Side-chain swaps in a nanobody against a Burkholderiales DUF4154 protein

The starting design was a nanobody (VHH) that sat against a DUF4154 domain-containing protein from Burkholderiales through its CDR1 and CDR3 loops. All structures here were computed, and every binding effect is a prediction, not a measurement.

Target sequence: MDPVTPARRRPLLAFALGLLTAGMSHAQTDDAGGEVRIKAEFLYKFTAYVDWPDGALGAIDAPFVIGVQGSEAMLGELSQTLQGRTVQARPVQVRRVRAADADPAVHLLFLAQGETASARRGLLLVSEGASGEASPRAGAIQFLVVGGRVRFDVLLDGAERAGLRMSSRLLSVAHKVHAAAR

Starting nanobody: QVQLVESGGGLVQAGGSLRLSCAASERNDFISAMGWFRQAPGKEREFVAAITWFRGNTDYADSVKGRFTISRDNNKNTISLQMNSLKPEDTAVYYCAAAYGYLKYPLEEGYDHWGQGTQVTVSS

Here is the predicted structure of the unmutated complex.
């Protein structure tokens, strides 16, 4: 039975407890709840720094529609974040999007980790991932969490395929901007 | 393009108070943490205080706990540092710093923007 002095030399219990809490994404700490809230606020803010192509938003009073695919936590958080707010000077709606929906009627689609969707003109795809690979399925914006920090990459090929323009302010705060290779 | 501008520095006698403020020259909706650092002549820059939007969490260097209070106004792009019971050891240039997307307070290397600094001098 060792004294308290080698507490740093008895890491097994502390490591096991710390590893279990760090490894359980569904049994999340306050940091994980904060992650979803930060991402929801960023999703709202992105809409002010992106220009949709002419006609893509429909009639002048049509709602701006945000879809959420693969995350009930994000769906709930966005619904609360957007209460009483407008997007692009329009009413805003938040919808669940199922992976089976081949062409959802949304202007921004959040894809939780592991989810994919096809690129479409006038659709801002925002995904989660570990890398900003230049892929048609990665979309135009990709969230990262590095060292407890919510960051995002901008994928200019994805923005261009969607006919979206990204403001210089958005690009200046991005973790990385992936230029078109061509 | 974002510049942070500190104000409120000056000369004060020991035991006195000062309030520093830091404002962004342009709006930046993505700032999620702000802090204060200080550097005395011939010393390394050191952490003083930080605040985040997540739960409004604050943190302080041990040397200033109970004497300094960091606060953030409702627009989240402006912070203040109320410095009470000032000591000669608090004499330094105070820098405001801002960071994006943090769940927790960043280390000094994690701050993306820094102010020019404001001098605080505490005479004995």
């Amino acid at each position: 039975m060792d004294p308290v002095t080698p507490a740093r030399r008895r890491p097994l219990l502390a490591f096991a407890l710390g590893l279990l809490t760090a490894g359980m994404s569904h049994a999340q700490t306050d940091d994980a709840g904060g992650e979803v809230r930060i991402k929801a606020e960023f999703l709202y803010k992105f809409t002010a720094y992106v220009d949709w192509p002419d006609g893509a938003l429909g009639a002048i009073d049509a709602p701006f529609v945000i879809g959420v695919q693969g995350s009930e936590a994000m769906l709930g958080e966005l619904s609360q974040t957007l209460q009483g707010r407008t997007v692009q000077a329009r009413p805003v709606q938040v919808r669940r999007v199922r992976a089976a929906d081949a062409d959802p009627a949304v202007h921004l689609l959040f894809l939780a980790q592991g989810e994919t969707a096809s690129a479409r003109r006038g659709l801002l795809l925002v995904s989660e991932g570990a890398s900003g690979e230049a892929s048609p399925r990665a979309g135009a914006i990709q969230f990262l969490v590095v060292g407890g920090r919510v960051r995002f990459d901008v994928l200019l090929d994805g923005a261009e395929r969607a006919g979206l323009r990204m403001s210089s302010r958005l690009l200046s705060v991005a973790h990385k901007v992936h230029a078109a290779a061509r | 393009q974002v510049q942070l501008v500190e104000s409120g520095g000056g000369l004060v006698q020991a035991g006195g108070s000062l309030r520093l403020s830091c404002a962004a020259s342009e709006r930046n909706d993505f700032i999620s943490a702000m802090g204060w650092f200080r550097q005395a002549p011939g010393k390394e820059r050191e952490f003083v205080a930080a605040i985040t939007w997540f739960r409004g969490n604050t943190d302080y260097a041990d040397s200033v706990k109970g004497r300094f209070t960091i606060s953030r106004d409702n627009n989240k792009n402006t912070i203040s540092l109320q410095m009470n019971s000032l000591k000669p050891e608090d004499t330094a240039v105070y820098y405001c710093a801002a960071a994006y997307g943090y769940l927790k307070y960043p280390l000094e290397e994690g701050y993306d923007h820094w102010g020019q600094g404001t001098q605080v001098t505490v005479s004995s």

Numbering is sequential along each chain and follows no antibody scheme. In CDR1, Phe30 lay among target Phe42, Lys45, Phe46, Tyr49, Phe152, Leu170 and Val173, while Asp29 hydrogen-bonded to target Lys45 and Tyr49. In CDR3, Gly101 paired backbone to backbone with Val150 on a target strand, and Tyr102, Gly110 and Asp112 gathered around target Arg149. Each variant was made from, and compared with, the best design so far, called the incumbent.

1. With Tyr100Phe and Gly110Asp in CDR3, predicted binding weakened. Tyr100 had rested on target Val173, and the Gly110 backbone had hydrogen-bonded to target Arg149. The variant could not be placed reliably, so the effects of losing a hydroxyl and replacing a flexible glycine remained entangled.

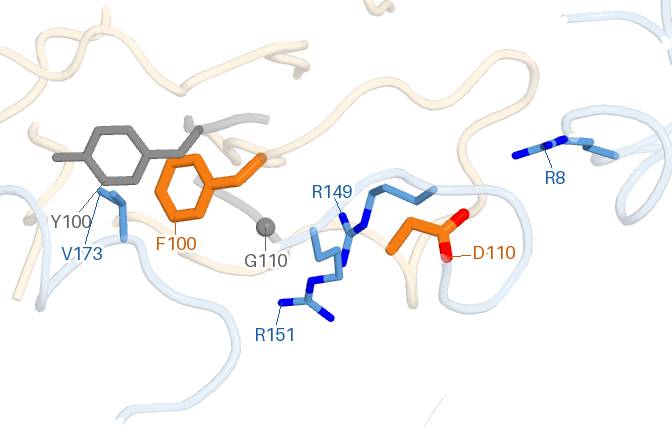
Tyr100Phe and Gly110Asp, with old side chains gray, new ones orange, and target residues including Arg149, Arg151 and Val173 blue. Throughout, dashed lines are the polar contacts of just the one model drawn; the text goes by what most predictions agree on, which may be fewer bonds.

2. The variant with Asp29Glu in CDR1 and Lys104Asn in CDR3 showed essentially unchanged predicted binding and was not kept. The longer Glu29 retained the backbone bond to target Lys45 but lost the hydrogen bond to target Tyr49. Position 104 made no lasting contact. A shift brought binder Phe54 onto target Tyr44, Thr81 and Arg85, perhaps compensating.

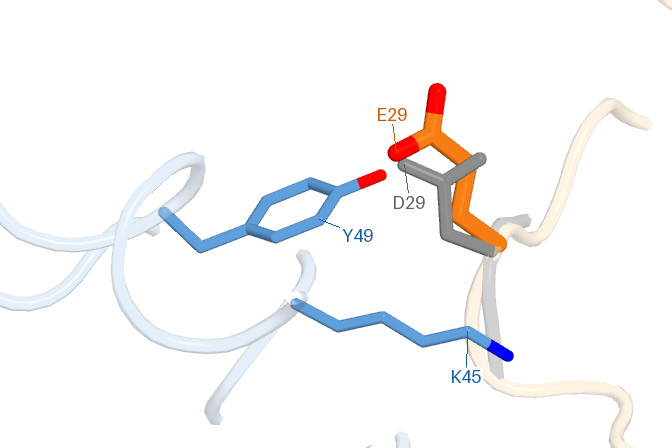
Asp29Glu beside target Lys45 and Tyr49.

3. The prediction for Asp29Trp with Phe30Ile was affinity-reducing. No dependable binding geometry emerged. Tryptophan lacks the carboxylate that Asp29 had offered target Tyr49, and the smaller, branched isoleucine may have underfilled the largely hydrophobic pocket that had held Phe30.

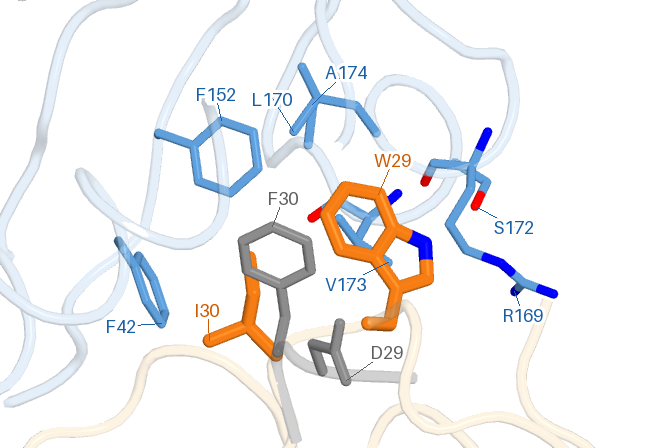
Asp29Trp and Phe30Ile, laid onto the earlier pose, with target Phe42, Phe152, Leu170 and Val173.

4. With Trp53Leu in CDR2 and Tyr100Glu, predicted binding improved, and this variant became the incumbent. Position 53 had no steady contact before or after. As the nanobody shifted, position 100 left target Val173 and only grazed target Arg149. Opposite charges may have helped, but the contacts did not clearly explain the gain.

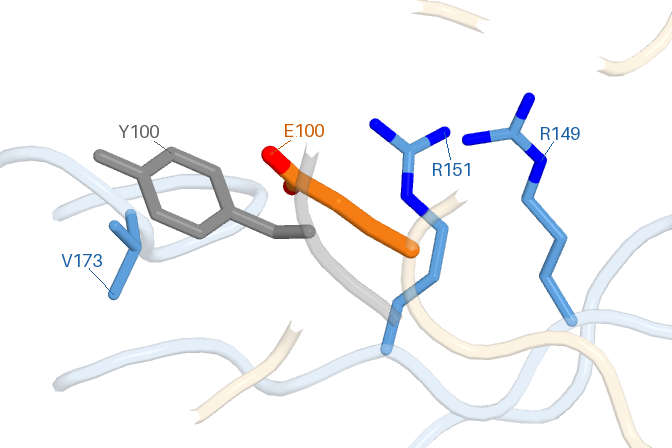
Tyr100Glu with target Arg149, Arg151 and Val173.

5. The Asn28Asp and Gly110Thr variant showed greatly reduced predicted binding. In the incumbent, CDR1 Asn28 had lain against target Val173, and the Gly110 backbone had bonded to target Arg149. A charge beside nonpolar valine could have been costly, although the variant's placement was too uncertain to tell.

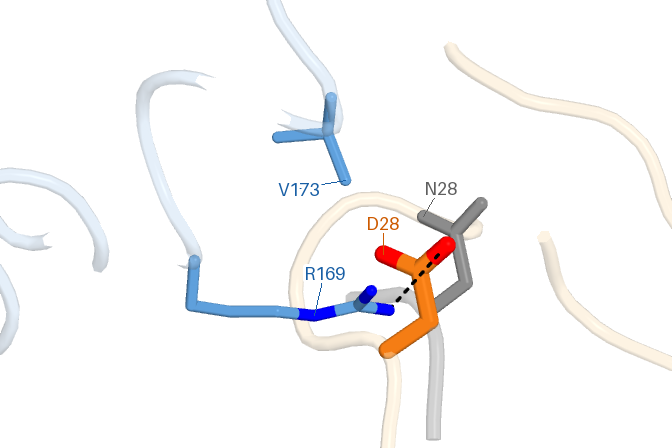
Asn28Asp with target Arg169 and Val173.

6. Arg55Tyr in CDR2 with Gly101Lys was predicted to be strongly affinity-reducing. Arg55 had sat near the like-charged target Arg37, yet removing that charge brought no net benefit, and no convincing complex formed. Lysine may have disturbed the backbone pairing with target Val150 while bringing positive charge toward target Arg149 and Arg151.

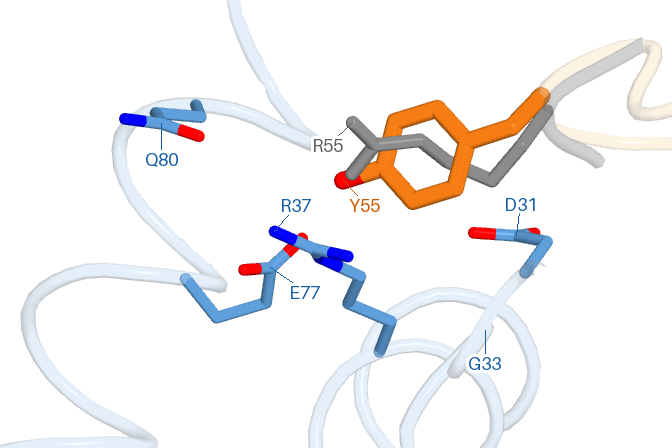
Arg55Tyr, laid onto the earlier pose, with target Asp31, Arg37 and Glu77.

7. With Asp59Asn in CDR2 and Gly101Ser, predicted binding held roughly steady, and the incumbent stayed. Position 59 lost faint contacts with target Ser25 and His26. The small Ser101 preserved the pairing with target Val150, added a hydrogen bond to its backbone and touched target Phe42. Binder Phe54 meanwhile traded target Ile38 and Phe42 for Tyr44, Thr81 and Arg85.

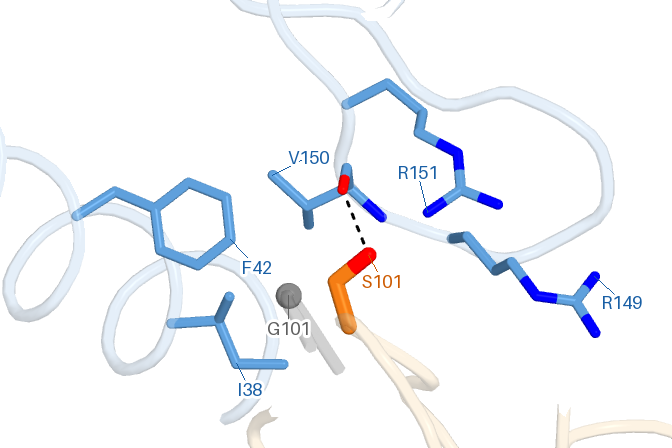
Gly101Ser with target Phe42, Arg149 and Val150.

8. The Glu100Phe and Tyr102Gly variant showed improved predicted binding and became the incumbent. Where glutamate had scarcely reached the target, Phe100 nestled against target Phe42, Arg151, Phe152 and Val173, its backbone bonding to Arg151. Gly102 gave up tyrosine's hydrogen bond and packing with target Arg149, which gained contacts from binder Glu109 and Asp112. Burial of the new ring plausibly drove the gain, perhaps helped by a more flexible loop.

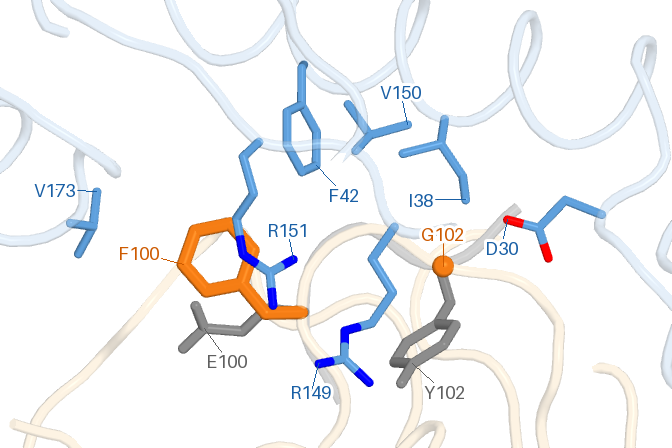
Glu100Phe and Tyr102Gly with target Phe42, Arg149, Arg151 and Val173.

9. The prediction for Asn57Ser in CDR2 with Gly101Glu was strongly affinity-reducing. The variant found no reliable seat. Since Asn57 had made no steady contact, the likelier cause was glutamate crowding the close backbone approach to target Val150.

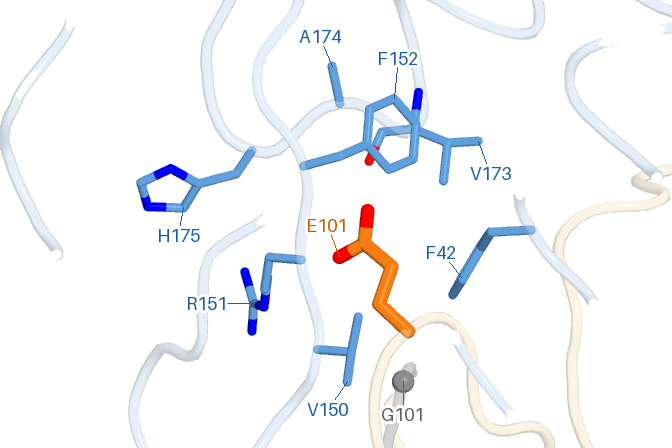
Gly101Glu with target Phe42, Val150 and Arg151.

10. With Thr58Gly in CDR2 and Tyr105Met in CDR3, predicted binding weakened sharply. Neither position engaged the target before or after, and the shifted complex even gained a salt bridge from binder Glu26 to target Arg169. The contacts left the loss unexplained, though the original residues may have supported the loops' shapes.

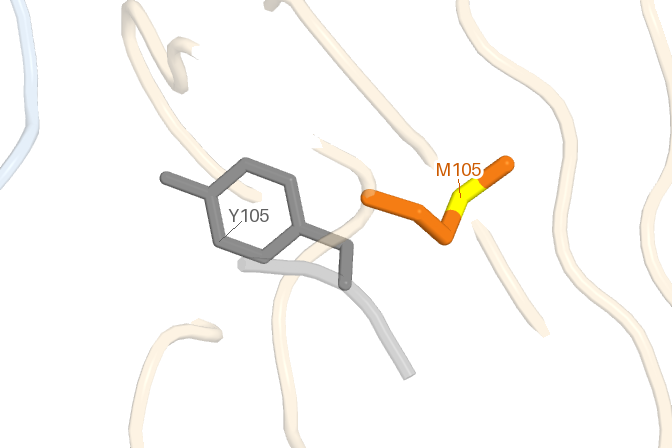
Tyr105Met, with the old binder laid onto the new pose and no target residue near enough to draw.

11. The Gly101Asp and Gly110Glu variant showed reduced predicted binding. Asp101 formed a salt bridge with target Arg149, to which the Glu110 backbone also bonded. However, a side-chain hydrogen bond replaced the backbone pairing with target Val150, binder Phe100 lost its bond to target Arg151, and binder Asp112 no longer lay against Arg149. Charge pairing apparently could not repay a poorer fit along the strand.

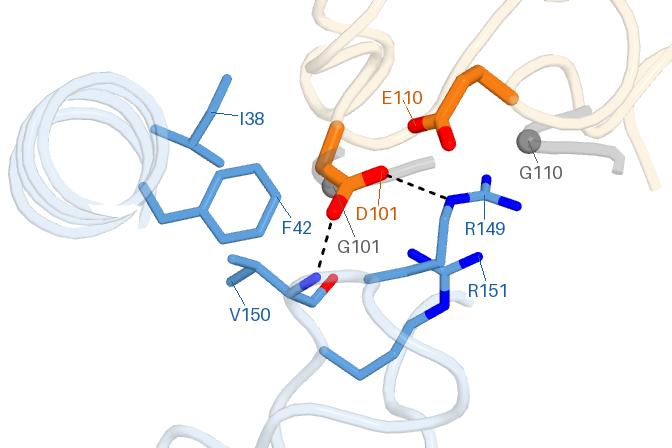
Gly101Asp and Gly110Glu with target Arg149, Val150 and Arg151.

12. Asn28Gln with Thr58Leu was predicted to be about affinity-neutral and was not carried forward. Position 28 lost a marginal contact with target Val173, position 58 stayed unengaged, and binder Ser32 settled against target Ile38. These exchanges seemed too peripheral to matter.

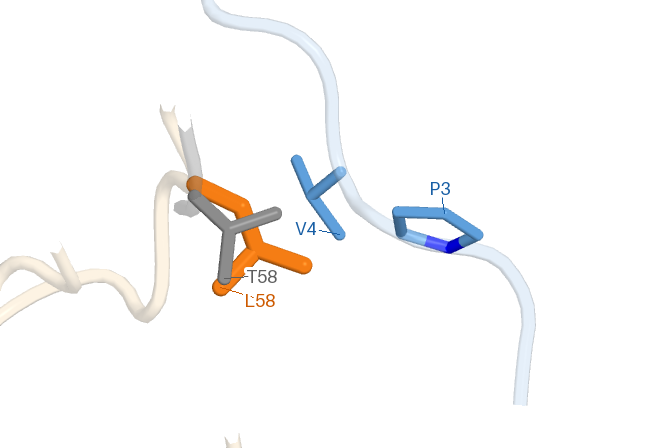
Thr58Leu with target Pro3 and Val4.

13. With Phe100Trp and Gly101Leu, predicted binding fell steeply. Both swaps added bulk where CDR3 had fitted closely against target Phe42 and the strand from Val150 to Phe152. Overcrowding was a reasonable inference, but there was no trustworthy geometry to confirm it.

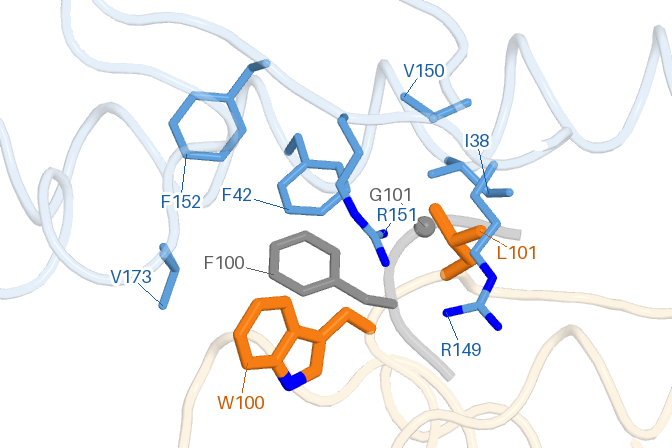
Phe100Trp and Gly101Leu with target Phe42, Val150, Phe152 and Val173.

14. The Leu103Met and Gly110Thr variant showed improved predicted binding and became the incumbent. In CDR3, Leu103 had rested only on target Gly34, whereas the longer, flexible methionine also reached target Glu35, Ile38 and Gly148, a likely source of the gain. Thr110, like glycine, merely brushed target Arg149. Its acceptance here cast suspicion on Asn28Asp in variant 5, although the background differed.

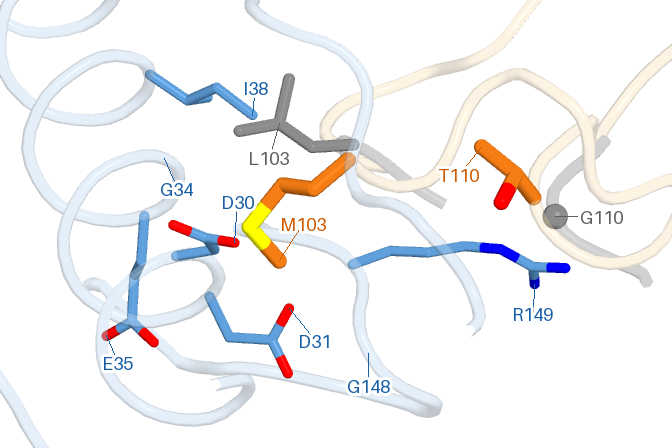
Leu103Met and Gly110Thr with target Gly34, Glu35, Ile38, Gly148 and Arg149.

15. The prediction for Phe30Tyr with Gly101Ser was strongly affinity-reducing. No credible placement remained. Serine had been tolerated opposite target Val150 in variant 7, which pointed toward Tyr30. Its hydroxyl may have found neither room nor a partner among target Phe42, Phe152 and Leu170.

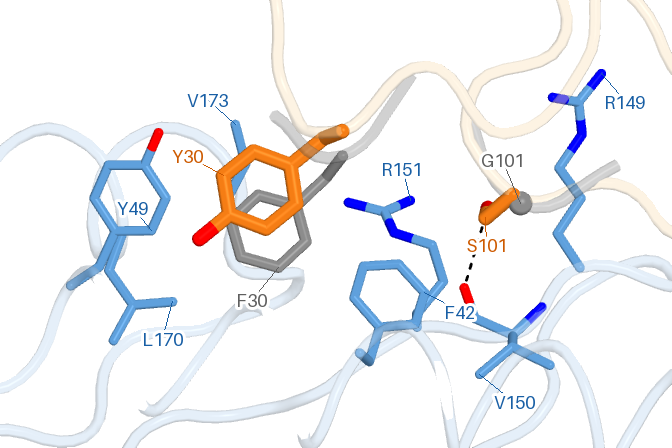
Phe30Tyr and Gly101Ser with target Phe42, Tyr49, Val150 and Leu170.

16. With Arg27Tyr and Ser32Asn in CDR1, predicted binding improved greatly, giving a new incumbent. Neither old residue had held a steady contact. Now the Tyr27 backbone bonded to target Arg169, and Asn32 lightly met target Ile38 and Glu41. Binder Asn28 regained target Val173, binder Asp29 recovered its backbone bond to target Lys45, and binder Phe54 exchanged target Phe42 for Tyr44. Removing a positive charge near Arg169 may have let the loop settle.

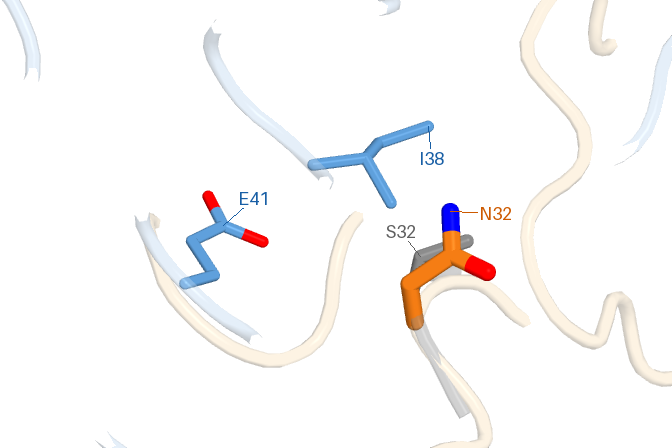
Ser32Asn with target Ile38 and Glu41.

17. The Gly102Tyr and Pro106Ser variant showed greatly reduced predicted binding. Tyr102 pressed against target Gly148 and Arg149, and the Thr110 backbone bonded to that arginine. However, binder Phe100 lost its bond to target Arg151 and its contact with target Phe152, and binder Met103 left target Ile38. Position 106 made no steady contact, so either added bulk or the loss of proline's rigidity may have distorted CDR3.

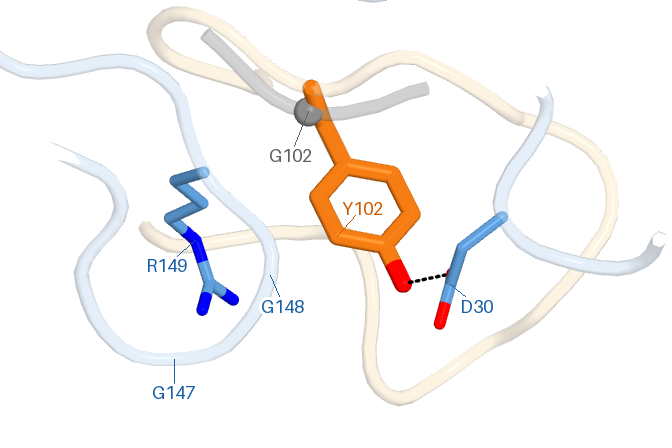
Gly102Tyr with target Gly147, Gly148 and Arg149.

The best design overall was variant 16, predicted to bind far better than the start and modelled with a confident interface. Its net swaps were Arg27Tyr, Ser32Asn, Trp53Leu, Tyr100Phe, Tyr102Gly, Leu103Met and Gly110Thr.

Final nanobody: QVQLVESGGGLVQAGGSLRLSCAASEYNDFINAMGWFRQAPGKEREFVAAITLFRGNTDYADSVKGRFTISRDNNKNTISLQMNSLKPEDTAVYYCAAAFGGMKYPLEETYDHWGQGTQVTVSS

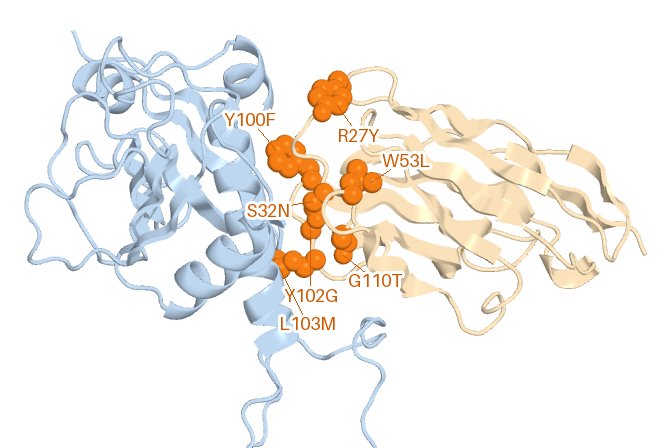
The whole final complex, with the target pale blue, the binder pale orange and side chains that differ from the start as orange spheres.

For this target, the predictions favored phenylalanine at binder positions 30 and 100, sharing the hydrophobic surface around target Phe42, Phe152 and Val173. They favored glycine at 101 for backbone pairing with target Val150 (serine was tolerated once), glycine at 102, and methionine at 103 against the target helix bearing Ile38. In CDR1, they favored Tyr27 together with Asn32. At the modelled rim, binder Asp29 met target Lys45 and Tyr49, binder Phe54 lay on target Tyr44, and salt bridges joined binder Arg55 to target Glu41 and Glu77, and binder Asp112 to target Arg149 and Arg151.

The predictions argued against replacing binder Phe30, going larger than serine at 101, placing acids at 28 or 110, and assuming that loop residues without contacts are free to change. Because the swaps came in pairs, each preference at a single position remains an inference.